Client: This site mixes greasy helical side chains with exposed glutamates. How does an antibody cover the first without burying the second unpaired? The target is a DUF2695 domain-containing protein from Georgenia: MSVDDGVQVLEDELAGLAELLTAPRRGECLMCFTNRMLVEFGCDRTLRWARRYAQLRSPHAYALRRRLARHGAFCDCEIFANGWDVTVPTVRDPEHGAECWPSEVTGCRGVRTGSTQPCSLWALRRRETPLR

The starting Fv is: VH: EVQLVQSGAEVKKPGASVKVSCEASGYIFTLYHINWVRQATGQGPEWMGWMFPLLGFTGYAQKFQGRVTLTGDTSISTAYMELSSLRSEDTAVYYCARQAPELFLDGARQLDLWGRGTLVTVSS VL: DIVMTQSPSILSASVGDRVTITCRASQTFNPILAWYQQKPAEAPKLLIYKFSNLASGVPSRFSGSGSGTEFTLTISSLQPDDFGIYYCQQYYYGRFNFGQGTKVEIK

Backbone model:
């Protein structure tokens, strides 16, 4: 392996790590993934994390953007601000005493392959139509 | 000797720009967000933004959006904060701070390592 | 937009006193809260992360608690080394918000 080949291998490994750090975990639902990405990398005022989820797990989920928009979500953080609530209260982590999302303590409850639906930790918020 | 070493104090005129550097040592620079926080005399800390060196992702506080640019050079483990269109209100000490990753501090995302600060004085 | 408000602004106490500082957030969902101590001419130092966990090297006389929008930092027996300014800080989806600070003075 030449020096130039070694540099290319390292660049390929860093790209692989980037993909891993920004990919859904096995069975992870759209909402748990998007929340985890928001906690790690924040919102850029787009649906970048929701779209990445669909790209990796549901590449033909054409209606997803429209469904999110119907519930007032035009960026990833609006999914939780306007669209969906946690179905159980926040929980106190017994080891640390901190309040956190149930998915941080119990993990995502899973969804079927190809689904863009939330797992059972999340429910559509009952409210008037959020669209303007 | 895990540390963040910042560049020296700066005196600038209104309308100019300033670029502060923050060199990391003793840990893997690319795996931690670097945050920038400023503090004017007698005031509380004010968060400006973060940059994640591995991916080049940034997040900015709305107050600074459009005036601050956060960058990094992974080859020398150094982060940079550039603030443009300076005003007298920008006179402050500017800190870089490492954000703990998910593996450490149980996903707390808190600022566990701070530079000593860089005084930036904006005066006519 | 999350606003962090601390009380009191200034707290004077004697060595050995139990001291409590309060921080209130304007919003309640999924906050991650920390406390920092700042000595004169120094950078802030992390004391408490994720509401109640002590950072490495922090004496056990410091403790954090709280839920919803109200959080407290307690120093069970104030020591001379504890004077300084204390800040709460909330993390929410890539954003940090600091309180305005509480100055602790030793009588």
């Amino acid at each position: 392996m030449s020096v130039d080949d070694g540099v290319q291998v390292l660049e390929d490994e860093l790209a692989g790590l980037a993909e891993l750090l920004t990919a859904p975990r096995r069975g992870e639902c759209l909402m748990c993934f998007t929340n985890r990405m928001l906690v790690e990398f924040g919102c850029d005022r787009t649906l970048r994390w929701a779209r990445r989820y669909a790209q990796l797990r549901s590449p033909h989920a054409y209606a997803l953007r429209r469904r999110l928009a119907r519930h007032g979500a035009f960026c990833d953080c609006e999914i939780f601000a306007n669209g969906w609530d946690v179905t159980v209260p926040t929980v106190r982590d017994p080891e640390h005493g901190a309040e956190c999302w149930p998915s941080e303590v119990t993990g995502c409850r899973g969804v079927r392959t190809g689904s863009t639906q939330p797992c059972s930790l999340w429910a559509l918020r009952r409210r008037e139509t959020p669209l303007r | 000797e895990v540390q963040l070493v910042q560049s020296g104090a700066e005196v600038k005129k209104p309308g100019a720009s300033v670029k502060v550097s923050c060199e990391a040592s003793g840990y893997i620079f690319t795996l931690y967000h670097i945050n920038w926080v400023r503090q004017a005399t007698g005031q509380g800390p004010e968060w400006m933004g973060w940059m994640f060196p591995l991916l080049g992702f940034t997040g900015y506080a709305q107050k600074f959006q459009g005036r601050v640019t956060l960058t990094g050079d992974t080859s020398i483990s150094t982060a940079y904060m550039e603030l443009s269109s300076l005003r007298s209100e920008d006179t402050a000490v500017y800190y870089c701070a490492r954000q703990a990753p998910e593996l450490f501090l149980d996903g707390a995302r808190q600022l566990d390592l701070w530079g000593r600060g860089t005084l930036v004085t904006v005066s006519s | 937009d999350i606003v962090m408000t601390q009380s009191p602004s200034i707290l004077s106490a004697s060595v050995g006193d139990r001291v409590t500082i309060t921080c209130r957030a304007s919003q309640t969902f999924n906050p991650i809260l920390a406390w920092y101590q700042q000595k004169p001419a120094e950078a802030p130092k992390l004391l408490i992360y994720k509401f109640s966990n002590l950072a490495s090297g922090v004496p056990s006389r410091f403790s954090g608690s709280g839920s919803g929008t109200e959080f407290t930092l307690t120093i069970s027996s104030l020591q001379p080394d504890d004077f300084g300014i204390y800040y709460c800080q909330q993390y929410y989806y890539g954003r940090f918000n600091f309180g305005q600070g509480t100055k602790v003075e030793i009588k």

Consultant: Each replacement has to be weighed against both demands. All structures and binding changes here come from computation, not measurement. H: and L: mark the heavy and light chains, target residues have no prefix, and numbering is sequential along each chain. The parent is the best design so far.

Client: Round one combines H:R109V, L:Y93R, L:G94N and L:R95Y. H:R109 pairs with E40, L:Y93 hydrogen-bonds to N35 amid L38, V39, C77 and F80, L:G94 grazes V39, and L:R95 lies near R45. Which way does binding move?

Consultant: Sharply downward in the prediction, with no reliable pose. Losing both a salt bridge and an aromatic anchor may be responsible.

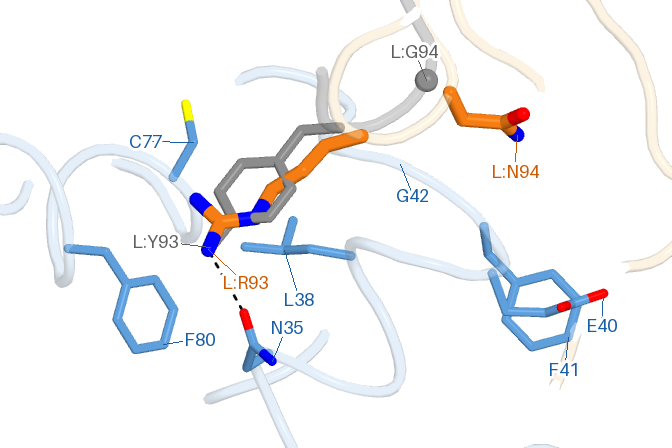
L:Y93R and L:G94N near N35, L38 and F80, with old side chains gray, new ones orange and target residues blue. Throughout, dashed lines are the polar contacts of just the one model drawn; the discussion ignores those that don't recur across predictions.

Client: Would H:E102D, H:D106T and L:F51Y be a gain or a loss? H:E102 pairs with R25, H:D106 has no stable contact, and L:F51 rests on A98.

Consultant: A predicted loss. None of the new residues holds a contact; the shorter aspartate may fall short of R25.

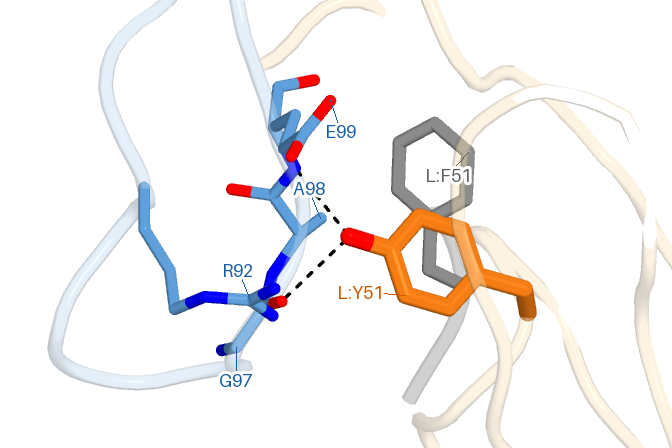
L:F51Y beside G97, A98 and E99.

Client: Are H:L55Y, L:N30W and L:S52I beneficial? H:L55 meets A18 and F41, L:N30 meets W101, and L:S52 brushes H96 and A98.

Consultant: No, they are predicted to be severely detrimental, leaving no trustworthy pose. Three larger side chains may crowd the interface.

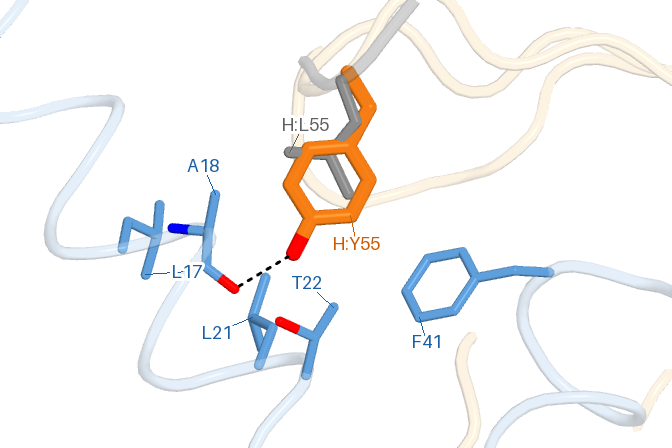
H:L55Y among A18, L21 and F41.

Client: Is binding lower or higher after L:Y93V alone, replacing the tyrosine at N35?

Consultant: Lower, as modelled. Valine only skims V39 and S103, the pose moves, and L:Y91 loses its bond to the V39 backbone. Valine probably lacks the reach to fill this patch.

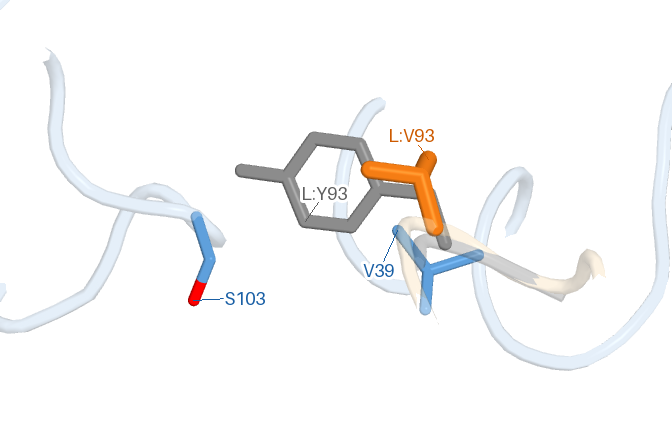
L:Y93V near V39 and S103, with the old binder overlaid on the new pose.

Client: What direction do H:F52L, H:L54I and L:Y93N take? H:F52 covers L21 and F41, H:L54 touches L17, and L:Y93 is that same tyrosine.

Consultant: Computed binding deteriorates badly, and no dependable pose emerges. Losing the tyrosine ring is a suspect, though not isolated here.

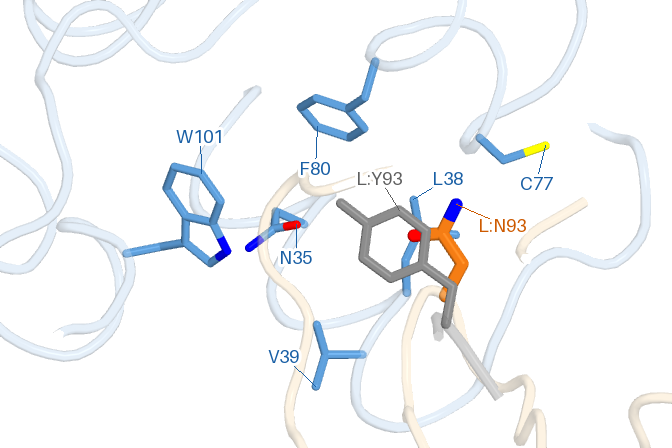
L:Y93N near N35, L38 and V39.

Client: And L:Y93R by itself, at the N35 patch: gain or loss?

Consultant: A large predicted loss, again without a credible pose. Arginine has length, but its charge probably suits these mostly nonpolar neighbours poorly. This replacement alone could account for round one.

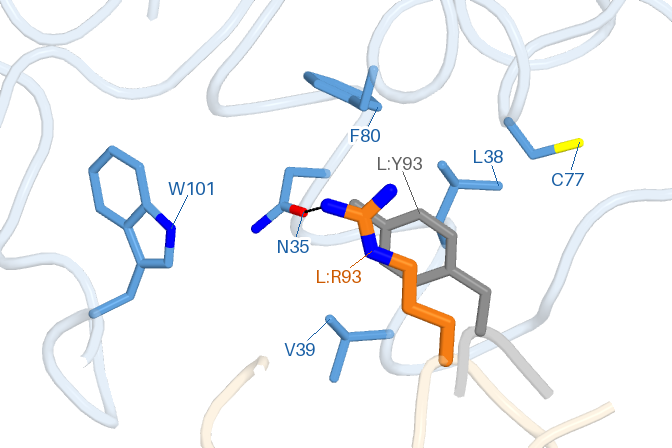
L:Y93R near N35, V39 and F80.

Client: Do H:L103E, L:F29R and L:P31N help? Only L:F29 touches the target, lightly, at W101.

Consultant: Yes, they are predicted to help, and this becomes the parent. L:R29 forms a salt bridge with D85, despite lying against the like-charged R125. The other two make no steady contact, so the bridge is a plausible but unproven cause.

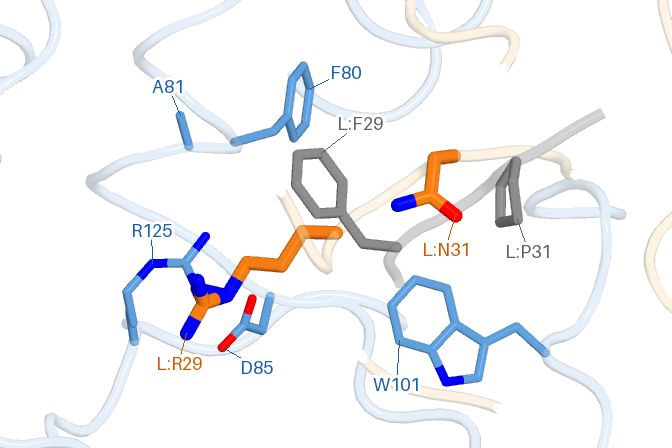
L:F29R and L:P31N near D85, W101 and R125.

Client: Is binding lower or higher with H:Q99K, H:P101I and L:I32Y? None of the old residues has a lasting contact.

Consultant: Higher by prediction, so all three carry forward. In a shifted pose, H:K99 pairs with E40 while H:R109 lets go of it, H:I101 lies against L21 and E40, and L:Y32 grazes E104. Idle positions seem to acquire useful work.

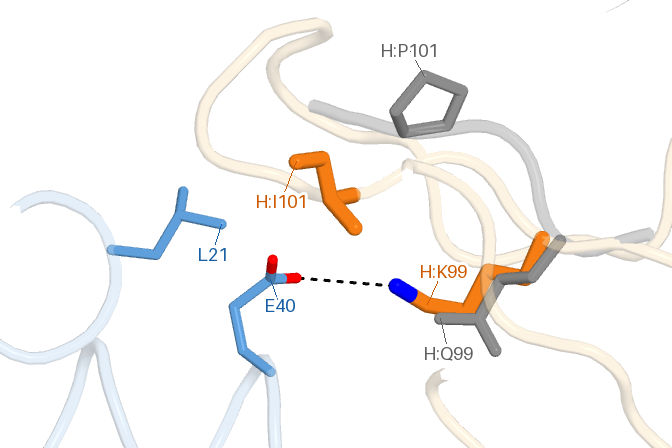
H:P101I and H:Q99K by L21 and E40, with the old binder overlaid on the new pose.

Client: Which way does H:F52M go? The phenylalanine sits on L21 and F41.

Consultant: Steeply downward in the model. Methionine keeps F41 but trades L21 for T22, and the pose slides, separating H:L54 from L17 and H:L55 from F41. The flexible chain may seat this loop differently.

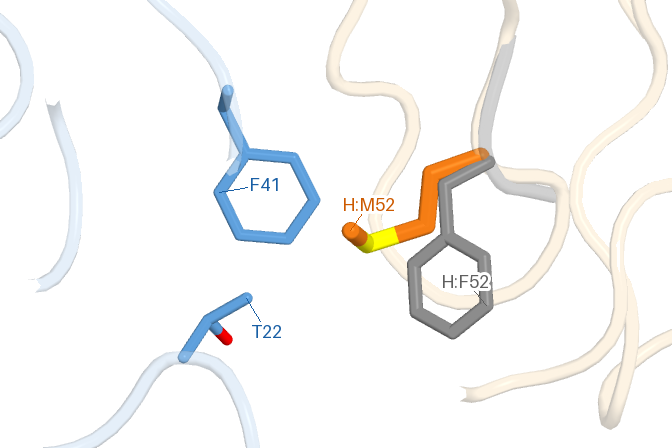
H:F52M by T22 and F41, with the old binder overlaid on the new pose.

Client: Gain or loss for H:L31I, H:H33F, H:F52L and H:K99R? H:L31 touches L17, H:H33 the E40 backbone and F41, H:F52 both L21 and F41, and H:K99 pairs with E40.

Consultant: A predicted gain, giving a new parent. H:F33 covers E40 and F41, H:R99 keeps the bridge, and H:I31 and H:L52 make only glancing contact. The pose shifts and H:F104 reaches L21. So H:52 can do without a ring in this setting, perhaps because other rings cover its former partners.

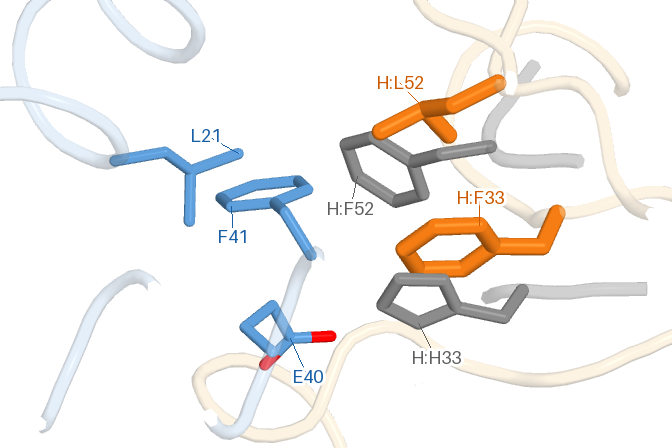
H:H33F and H:F52L around L21, E40 and F41.

Client: Are H:F104G, L:N31G and L:Y93W beneficial? H:F104 covers L17 and L21, L:N31 brushes A98, and L:Y93 still bonds to N35.

Consultant: No, predicted binding suffers greatly. Both glycines lack contacts, and tryptophan packs against L38 and V39 without the N35 bond. Uncovering the leucines, losing that bond and loosening the loops could all contribute.

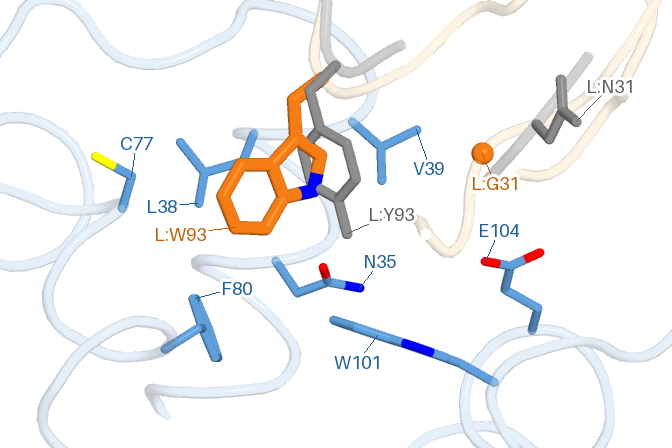
L:Y93W and L:N31G near N35, V39 and W101.

Client: Lower or higher after H:F33Y, H:L55Y, H:R109Q and L:F51V? H:F33 lies on E40 and F41, H:L55 on A18, T22 and F41, and L:F51 on G97 and A98, while H:R109 skims V39 and H96.

Consultant: Much lower, as computed. The tyrosines add hydrogen bonds to E40 and the A18 backbone, but H:Y55 leaves F41, L:V51 loses contact, and the shifted pose breaks the bridge from H:R99 to E40. The new bonds apparently cannot compensate.

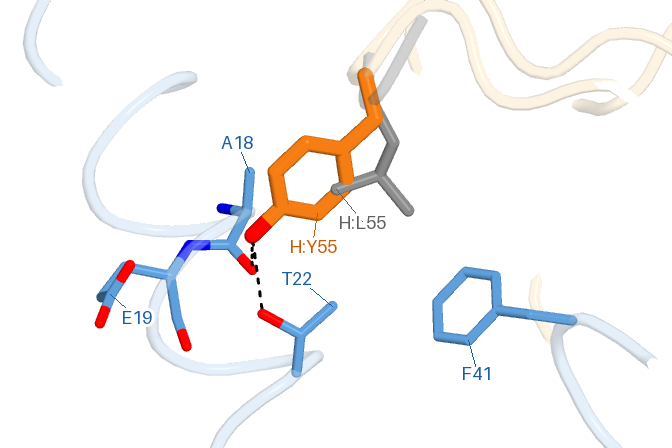
H:L55Y beside A18, T22 and F41.

Client: What direction for H:F57L? That ring touches F41 and W49.

Consultant: Upward: predicted binding improves, and this is now the parent. Leucine keeps W49 and releases F41, while H:D106 comes against E95. The contacts do not readily explain the improvement.

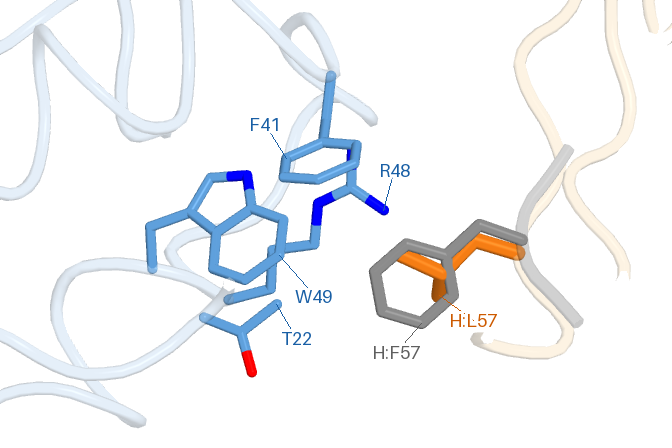
H:F57L near F41, R48 and W49.

Client: Would H:D106Y, H:R109T and L:R29F be a gain or a loss? H:D106 sits by the like-charged E95, H:R109 again pairs with E40, and L:R29 lies on W101.

Consultant: A heavy predicted loss. H:Y106 just reaches V105, the other two lose contact, and L:N30 gives up its bonds to E99 and E104 as the pose moves. Removing two engaged arginines may outweigh any relief from repulsion.

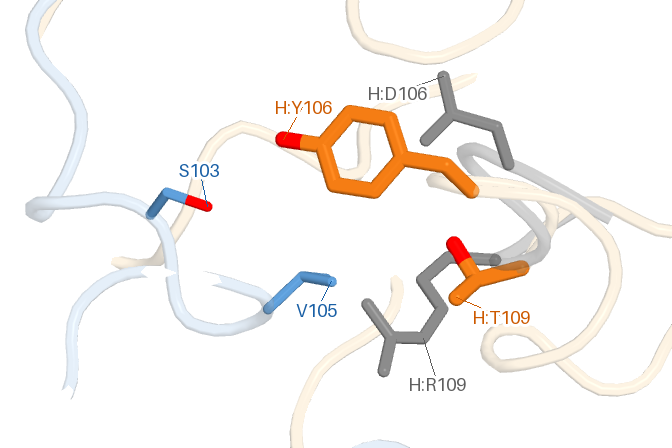
H:D106Y and H:R109T with S103 and V105, the old binder overlaid on the new pose.

Client: Is H:R99L beneficial? The arginine holds both the carboxylate and the backbone of E40.

Consultant: No, it is strongly detrimental in the prediction. Leucine finds no partner, and the shift pulls H:F33 off E40 and H:L55 off T22. As a lone replacement, it is good evidence that this position needs a side chain able to pair with E40.

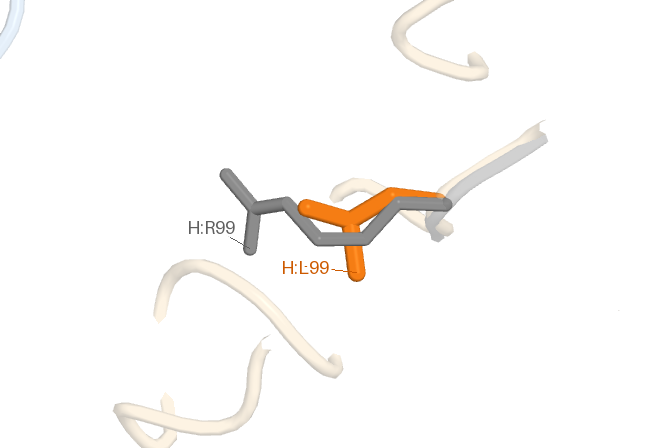
H:R99L, with the old binder overlaid on the new pose and no target residue close enough to draw.

Client: Lower or higher with L:N30D, L:Y32F and L:F51L? L:N30 bonds to E99 and E104, L:Y32 bonds to H96 and touches A98, and L:F51 covers H96 and G97.

Consultant: Far lower, by prediction. L:D30 rests on H96 without the old bonds, and the other two disengage in a shifted pose. Aspartate probably repels the glutamates, and phenylalanine lacks the hydroxyl for H96.

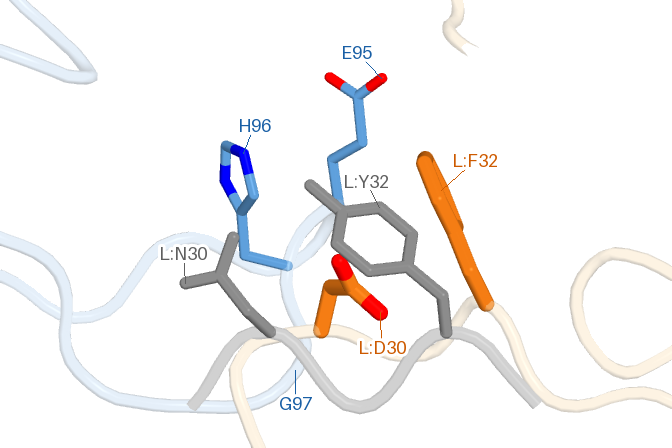
L:N30D and L:Y32F near E95, H96 and G97, with the old binder overlaid on the new pose.

Client: Which design comes out best?

Consultant: The parent from round thirteen, predicted to bind far better than the start, with a confidently modelled interface. It carries H:L31I, H:H33F, H:F52L, H:F57L, H:Q99R, H:P101I, H:L103E, L:F29R, L:P31N and L:I32Y: VH: EVQLVQSGAEVKKPGASVKVSCEASGYIFTIYFINWVRQATGQGPEWMGWMLPLLGLTGYAQKFQGRVTLTGDTSISTAYMELSSLRSEDTAVYYCARRAIEEFLDGARQLDLWGRGTLVTVSS VL: DIVMTQSPSILSASVGDRVTITCRASQTRNNYLAWYQQKPAEAPKLLIYKFSNLASGVPSRFSGSGSGTEFTLTISSLQPDDFGIYYCQQYYYGRFNFGQGTKVEIK

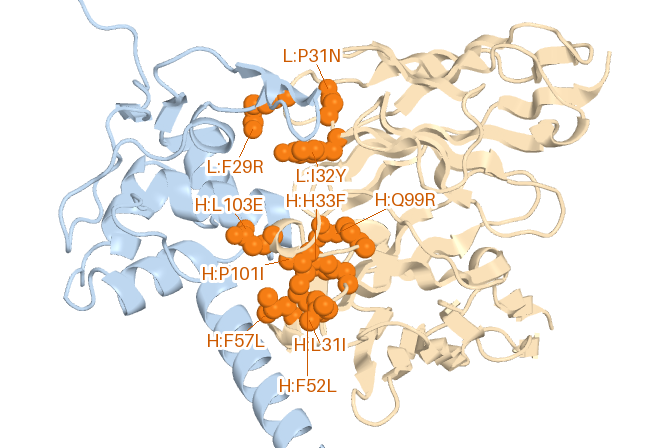
The whole final complex, target pale blue and binder pale orange, with side chains changed from the start as orange spheres.

Client: So what does this target want?

Consultant: The predictions favor a positive side chain at H:99 facing E40, backed by H:R109, and tyrosine at L:93, supplying both a ring for L38 and V39 and a hydrogen bond to N35. Single replacements support H:99 and L:93 most directly, along with leucine over phenylalanine at H:57.

With less certainty, they favor nonpolar cover for L14 through L21 and for F41, from H:F33, H:W50, H:L54, H:L55, H:I101 and H:F104. Polar partners complete the interface: H:E103 for R25, L:Y91 for the V39 and E40 backbone, L:N30 for E99 and E104, and L:Y32 for H96, with the L:F51 ring alongside.

They argue against leucine at H:99, small or charged residues at L:93, and methionine at H:52. Tyrosine at H:55, glycine at H:104 and aspartate at L:30 also look risky, though each appears only alongside other replacements.